# Mutational analysis of a minibinder against a Verticillium longisporum cupin protein

The target is a cupin type-2 domain-containing protein from Verticillium longisporum, or possibly one domain of it. Its binding site spans helices and adjoining loops, where aromatic and aliphatic side chains lie among charged ones.

Target sequence: MPLRGPVSVTAYKKSTAEIVQIGPMTGYIYEDGSHTDTRVGCATLEIPPGVKGPPMHWHRFHDELFFIVKGTVRFSTPEGDTDLQAGELMVVPPRAVHTFSNPSETEGAEFYMTATPGYYIDYFRMLGKITADRAKLTTAETEHLMALFGTYPPEVESEP

Starting binder, 63 residues: MLTPSEKFLLDNPELAKAEDEVEAKIDEVIEKGDVYEFSKPSVKDKGLKKFKDYLKKNGKIKD

This is the structural model for those sequences.
């Protein structure tokens, strides 16, 4: 079916964005899919010097694009590390094992990310609540939360 | 021998069911090529509510 048009555009500003604290990192949620019929969500994440991100993981069916806004972000995969600077982009398709960190001990980093589809933005919100409430989840509890978002540690087989 | 996650799900069958429902929905949307249906109000939201309730009962998160 062809699209019916037109629809309105939506602007987001960092000064009024929803903020979620994820451990030592600060996330700014822009689009959670509510204006894109769930097709796209997007956020930024500030990573203080020397901070490591999540353990390695993979997603069953959403893509992630990471565009570096500031500093250096290290992307780690089973094949090795890739450092990206401002203006550079990492594509993470479904089933690709990855994580990220800030390898600089002195400079902050920031990336802008999109998730397609946009459901994954709600995972950031849940991580925000965990940080806000100072919750300490067991590994099993963490893996359960991840699985609700189609997200798995490398030990879980990616096929039957 | 069960992994910690396998034991967790055995001990919490309602959470295991929520995982199963999410996995089944993922299979469905991938097979049909309609990946955006997973993001709509769905089994994920229902499963997340059950997990939040579990965490509250165990004193890990607040209301």
């Amino acid at each position: 079916m062809p699209l019916r048009g037109p629809v309105s555009v939506t602007a987001y500003k960092k000064s009024t964005a929803e903020i979620v604290q994820i451990g030592p990192m600060t996330g700014y949620i822009y689009e959670d899919g509510s204006h894109t019929d769930t097709r796209v969500g997007c956020a930024t994440l500030e990573i203080p010097p020397g901070v490591k991100g999540p353990p390695m993981h993979w997603h069953r069916f959403h893509d992630e694009l990471f565009f570096i806004v500031k500093g250096t972000v290290r992307f780690s995969t089973p094949e090795g590390d890739t450092d990206l600077q401002a203006g550079e982009l990492m594509v993470v398709p479904p089933r690709a094992v990855h994580t990220f960190s800030n390898p600089s001990e002195t400079e902050g980093a920031e990336f802008y990310m999109t998730a397609t589809p946009g459901y994954y933005i709600d995972y950031f919100r849940m991580l925000g609540k965990i940080t806000a409430d100072r919750a300490k989840l067991t590994t099993a509890e963490t893996e359960h939360l991840m699985a609700l978002f189609g997200t798995y540690p490398p030990e879980v087989e990616s096929e039957p | 021998m069960l992994t910690p996650s396998e034991k967790f799900l055995l001990d919490n069958p309602e959470l295991a069911k929520a995982e199963d429902e999410v996995e089944a929905k993922i299979d469905e949307v991938i097979e049909k090529g309609d990946v955006y249906e997973f993001s709509k109000p769905s089994v994920k939201d229902k499963g997340l509510k059950k997990f939040k309730d579990y965490l509250k009962k165990n004193g890990k998160i607040k209301d």

All structures and binding effects described here are computed, not measured. Each mutant is compared with the parent, the best design up to that point, and its mutations are carried forward only where stated.

## V22W and E23Y

In binder helix 2, Val22 rests on target Leu148, and Glu23 hydrogen-bonds to target Tyr152. The mutant is predicted to bind more loosely than the parent. Both aromatics keep those partners and add hydrogen bonds to the target backbone, so the new contacts do not explain the loss; their bulk may fit poorly.

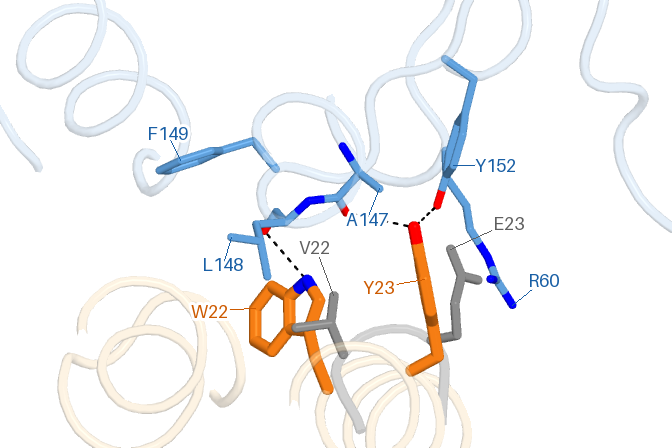
E23Y and V22W (old side chains gray, new orange) with target Arg60, Ala147, Leu148, Phe149 and Tyr152 (blue). Here and below, any dashes link polar atoms that lie close in one sampled model; the text follows the consensus of the predictions, so the two can differ.

## E19Q, V35I and K44R

Binder Glu19 hydrogen-bonds to target His144, Val35 grazes target Pro117, and Lys44 in helix 4 meets target Asp122 and Phe149. Modelling indicates improved binding, and this mutant becomes the parent. Gln19 keeps the hydrogen bond, Ile35 settles against Pro117, and Arg44 adds target Tyr119 while retaining the Asp122 salt bridge. A flat guanidinium group may suit these aromatic neighbors, although no mutation is isolated.

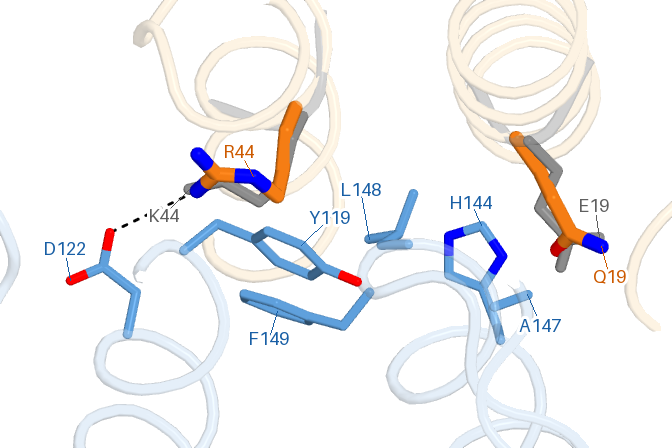
K44R and E19Q with target Tyr119, Asp122, His144 and Phe149.

## G47A and K52R

In binder helix 4, Gly47 scarcely reaches target Leu148, and Lys52 lies against target Met126. The predicted effect on binding is positive, and both mutations are retained. Ala47 and binder Leu48 now contact Leu148, while Arg52 keeps Met126. Better burial of Leu148 is possible, but the two contributions cannot be separated.

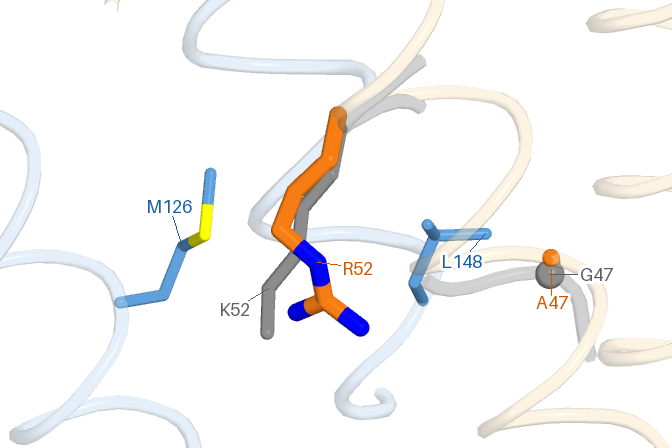
K52R and G47A with target Met126 and Leu148.

## K32S and D53N

Neither binder Lys32 nor Asp53 makes a lasting target contact. The mutant is predicted to be a tighter binder and becomes the parent. The replacements also stay clear of the target, leaving the gain unexplained by contacts.

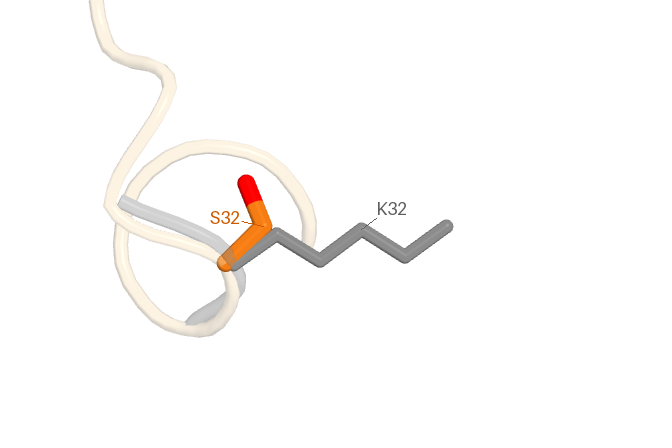
K32S, with no target residue close enough to draw.

## Q19L, Y54K and K60I

Binder Gln19 hydrogen-bonds to target His144 and Tyr54 to target Glu141, while Lys60, in the terminal loop, engages Glu141 and the target Lys136 backbone. Modelling indicates impaired binding. Leu19 keeps only packing contacts, Lys54 disengages, and Ile60 merely skims the surface. Losing these polar interactions is the likely cost.

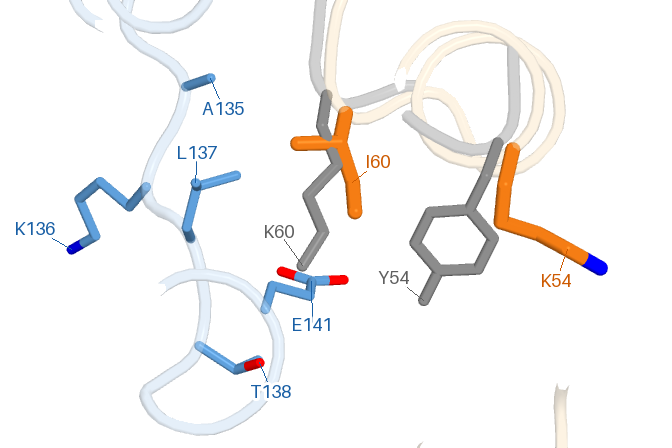
K60I and Y54K with target Lys136, Leu137 and Glu141.

## P4D and D20E

Binder Pro4 in helix 1 brushes target Ala140, and Asp20 has no regular partner. The computed effect on binding is neutral. Contacts at both positions are unchanged, consistent with peripheral roles.

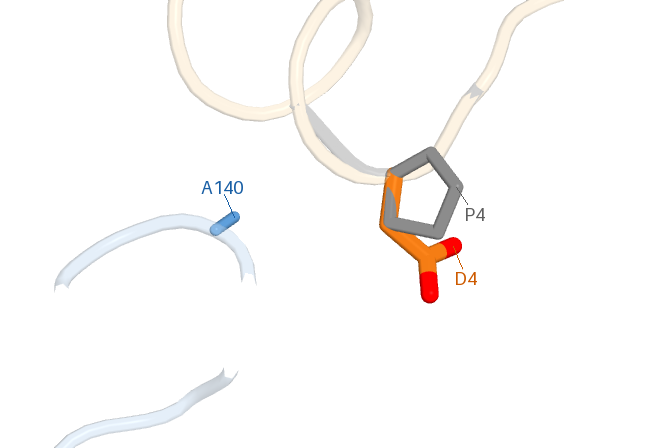
P4D with target Ala140.

## L15M, K40M and A47D

Binder Leu15 grazes target His144, Lys40 lies near the like-charged target Arg4, and Ala47 contacts target Leu148. Looser binding than the parent's is predicted. Met15 gains packing and Met40 removes the charge conflict, but Asp47 hardly reaches Leu148, which binder Leu48 also loses. A carboxylate probably suits this nonpolar patch poorly.

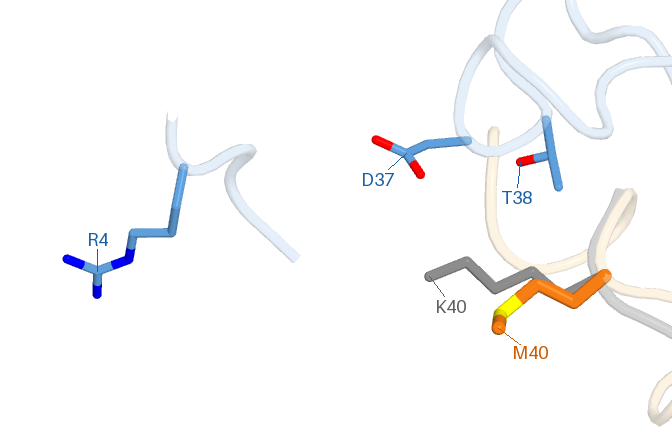
K40M with target Arg4, Asp37 and Thr38.

## R44E and K60E

Binder Arg44 lies against target Tyr119, Leu148 and Phe149, and Lys60 forms a salt bridge with target Glu141. The model reports impaired binding. Glu44 gives up nearly all that packing, and Glu60 faces the negative Glu141. Lost packing and repulsion plausibly both contribute.

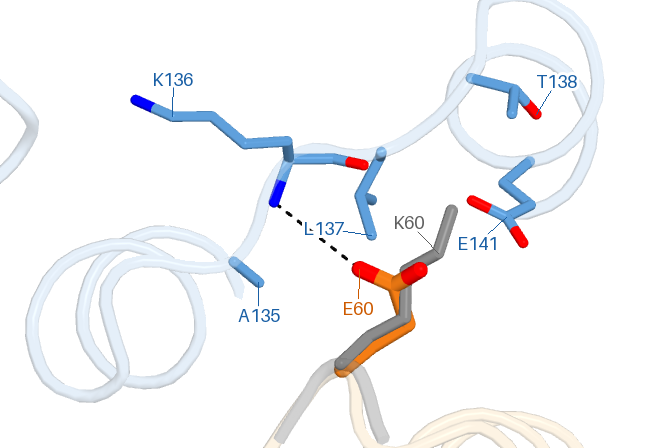
K60E with target Lys136, Leu137 and Glu141.

## P4D, D20E and E31K

Binder Pro4 skims target Ala140, while Asp20 and Glu31 in helix 2 lack stable partners. The predicted effect on binding is neutral. No replacement gains a contact, suggesting that these positions tolerate change.

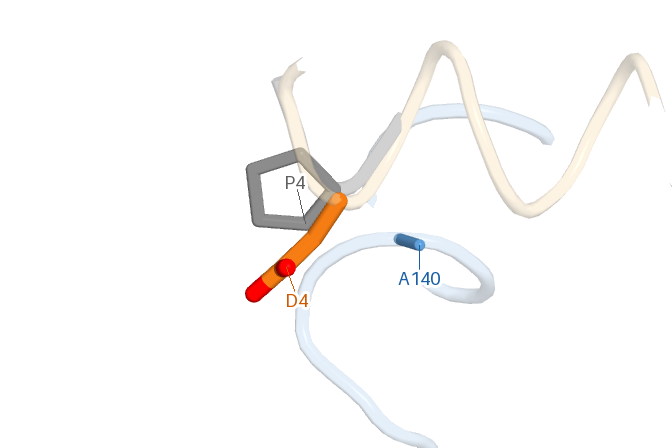
P4D with target Ala140.

## V22I, R44Q and A47L

Binder Val22, Arg44 and Ala47 all touch target Leu148. The mutant is predicted to bind far more loosely. Ile22 keeps its contact, but Gln44 only grazes target Tyr119, Leu148 and Phe149, and Leu47 touches Leu148 less than alanine does. The patch may lack room for larger aliphatic groups, compounding the loss of arginine.

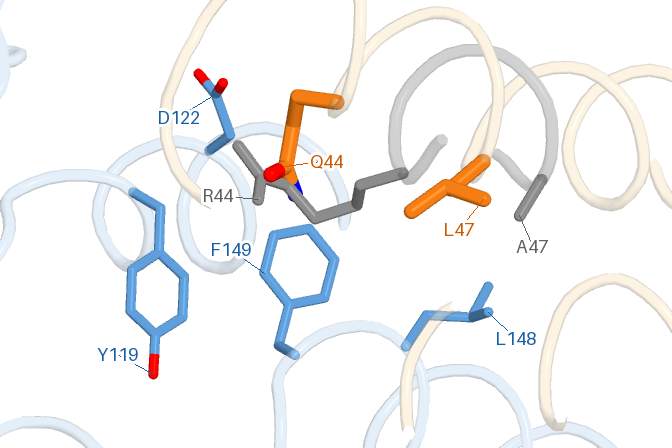
R44Q and A47L with target Tyr119, Asp122, Leu148 and Phe149.

## V22T and R44V

Binder Val22 rests on target Leu148, and Arg44 spans target Tyr119, Leu148 and Phe149. Modelling indicates impaired binding. Thr22 retains Leu148, whereas Val44 reaches only Phe149. Valine is probably too short to cover this patch, and the threonine hydroxyl may be unfavorable beside leucine.

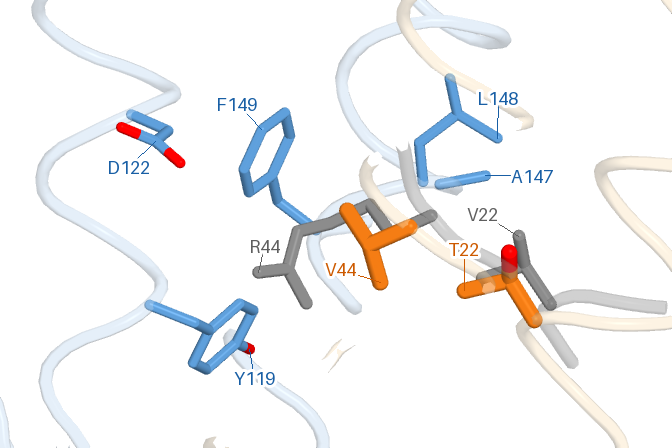
R44V and V22T with target Tyr119, Leu148 and Phe149.

## S5H and F8H

In binder helix 1, Ser5 hydrogen-bonds to target Glu143, and Phe8 covers target Ala140, Glu141 and His144. The computed effect on binding is strongly negative. His5 trades its hydrogen bond for packing, and His8 hydrogen-bonds to His144, which binder Gln19 loses. The imidazoles may disrupt the arrangement around His144.

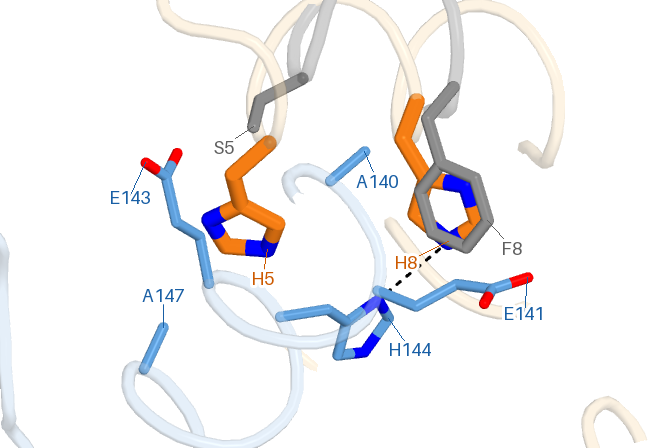
F8H and S5H with target Ala140, Glu141, Glu143 and His144.

## D20E, E31K and D45S

Binder Asp20 and Glu31 have no lasting contacts, and Asp45 in helix 4 sits near the like-charged target Asp122. Binding is predicted to be neither tighter nor looser. Ser45 removes that repulsion and binder Phe38 gains target Phe149 and Gly150, but helix 2 loses polar links to target Arg60 and Tyr152. These changes may cancel.

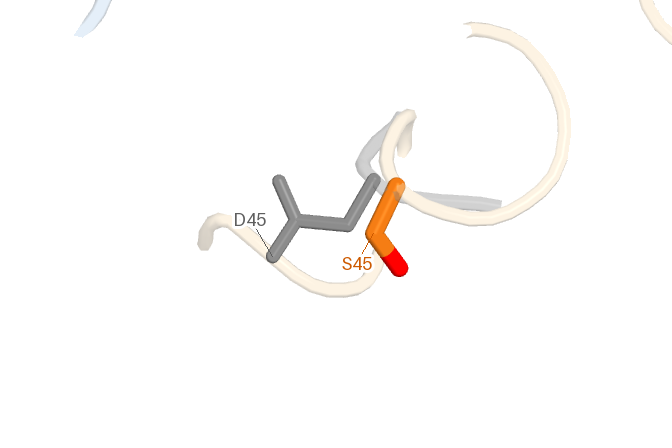
D45S, with no target residue close enough to draw.

## F8Y, I35V and S39W

Binder Phe8 covers target Ala140, Glu141 and His144; in helix 3, Ile35 grazes target Phe61 and Pro117, and Ser39 touches target Thr38. The model reports severely impaired binding. Tyr8 keeps its partners, Val35 meets Pro117, and Trp39 shifts to target Phe61 and Tyr119. Crowding by tryptophan or burial of the tyrosine hydroxyl could be responsible.

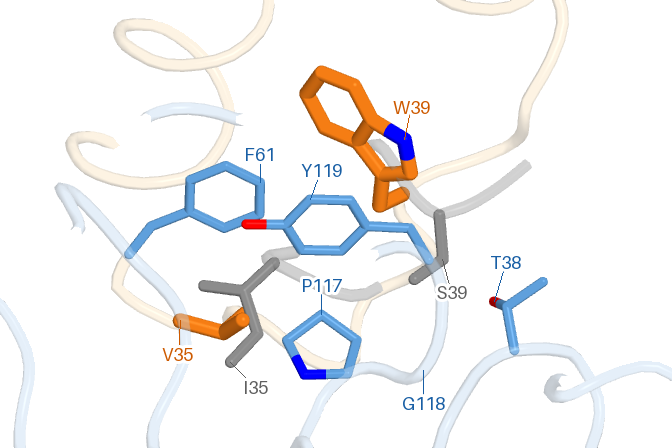
S39W and I35V with target Thr38, Phe61, Pro117 and Tyr119.

## F38Y, R52M, L55I and K60E

Binder Phe38 contacts target Phe61 and Tyr119, while Arg52, Leu55 and Lys60 meet target Met126, Leu137 and Glu141, respectively. The predicted effect on binding is negative. Tyr38 and Met52 add contacts, but Ile55 withdraws from Leu137 and Glu60 forfeits the salt bridge. Weaker anchoring of the binder's C-terminal end probably outweighs the gains.

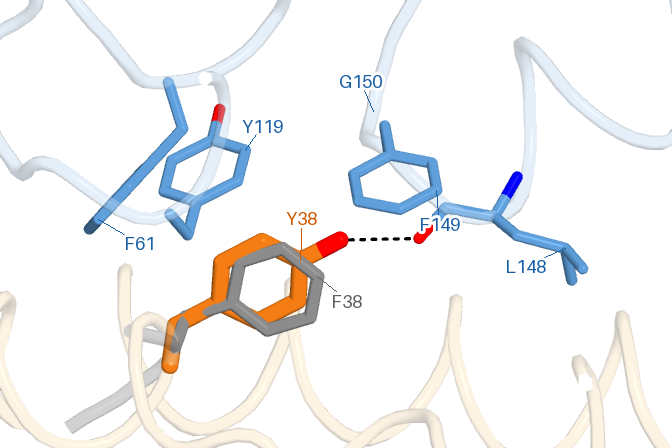
F38Y with target Phe61, Tyr119 and Leu148.

## F8Q and I30V

Binder Phe8 rests on target Ala140, Glu141 and His144, and Ile30 on target Arg60 and Phe61. The mutant is expected to bind more loosely. Val30 keeps both partners, whereas Gln8 disengages, pointing to lost aromatic packing as the likelier cause.

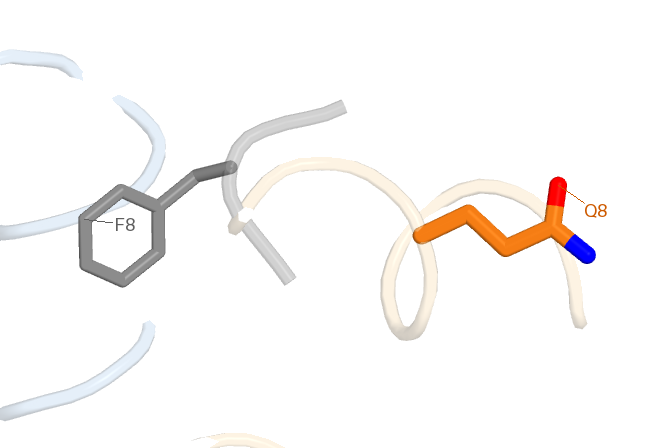
F8Q, with the old binder overlaid on the new pose and no target residue close enough to draw.

## P4D, E31K, D45S and A47G

Binder Pro4 brushes target Ala140, Glu31 lacks a partner, Asp45 neighbors target Asp122, and Ala47 contacts target Leu148. Modelling indicates improved binding, and all four mutations are retained. Gly47 scarcely reaches Leu148, but Ser45 ends the charge conflict, binder Leu15 gains target His144, and binder Phe38 gains target Phe149 and Gly150. This packing may outweigh the polar links that helix 2 loses to target Arg60 and Tyr152. The first three mutations also occur in neutral mutants, so the benefit may depend on the combination.

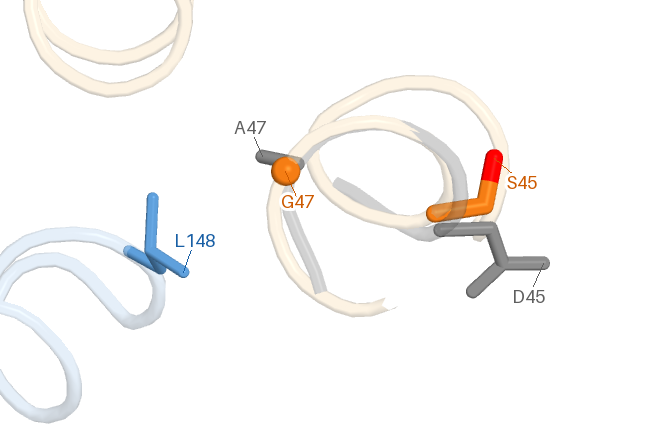
A47G and D45S with target Leu148.

## D34S, Y36A and G47A

Binder Asp34 lies in a loop without a partner, Tyr36 in helix 3 rests on target Arg39 and Pro117, and Gly47 grazes target Leu148. The computed effect on binding is strongly negative. Ser34 stays unengaged and Ala47 regains Leu148, but Ala36 loses both partners. Because earlier parents tolerate Ala47, removal of the tyrosine ring is the most plausible cause.

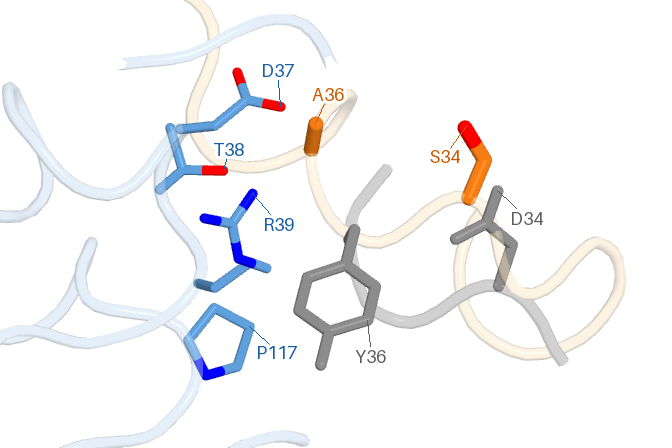
Y36A and D34S with target Thr38, Arg39 and Pro117.

## Q19E and S32K

In binder helix 2, Gln19 hydrogen-bonds to target His144 and touches target Ala147, while Ser32 has no regular contact. Looser binding than the parent's is predicted. Contacts at both positions are unchanged and do not explain the loss, although binder Phe51 and Leu55 release target Leu137.

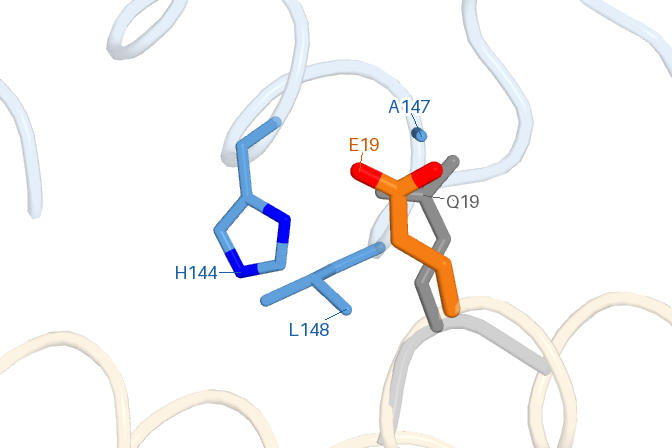
Q19E with target His144, Ala147 and Leu148.

## Final design and target preferences

The best design is the P4D, E31K, D45S and A47G mutant, which also inherits E19Q, K32S, V35I, K44R, K52R and D53N. It is predicted to bind far better than the starting binder, with a confidently modelled interface.

Final binder: MLTDSEKFLLDNPELAKAQDEVEAKIDEVIKSGDIYEFSKPSVRSKGLKKFRNYLKKNGKIKD

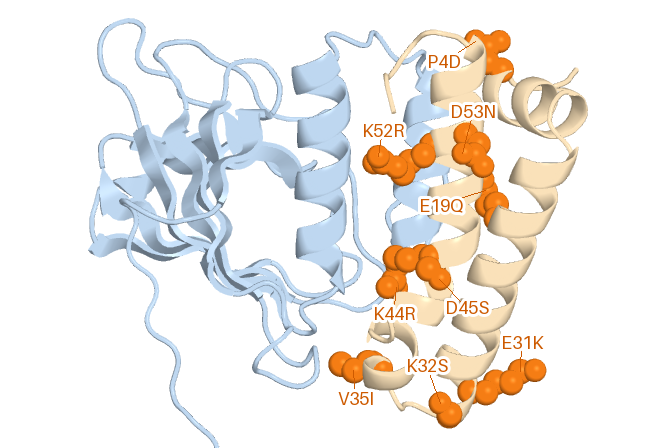
The final complex, with the target pale blue, the binder pale orange and side chains differing from the start as orange spheres.

The predictions favor aromatic anchors on the binder: Phe8 against target His144, Tyr36 against target Arg39 and Pro117, and Phe38 against target Phe61 and Tyr119. Around target Leu148 and Phe149, they favor a long arginine at binder position 44, a compact valine at 22, and glycine or alanine at 47. Binder Leu48 and Phe51 add nonpolar packing but are untested. The favored polar links join binder Ser5 to target Glu143, Gln19 to target His144, and Tyr54 and Lys60 to target Glu141.

Mutants predicted to bind worse carry acids at binder positions 44, 47 or 60, shorter side chains at 36 or 44, added bulk at 22, 39 or 47, or more polar replacements for Phe8. Every mutant combines several mutations, so these preferences remain inferences.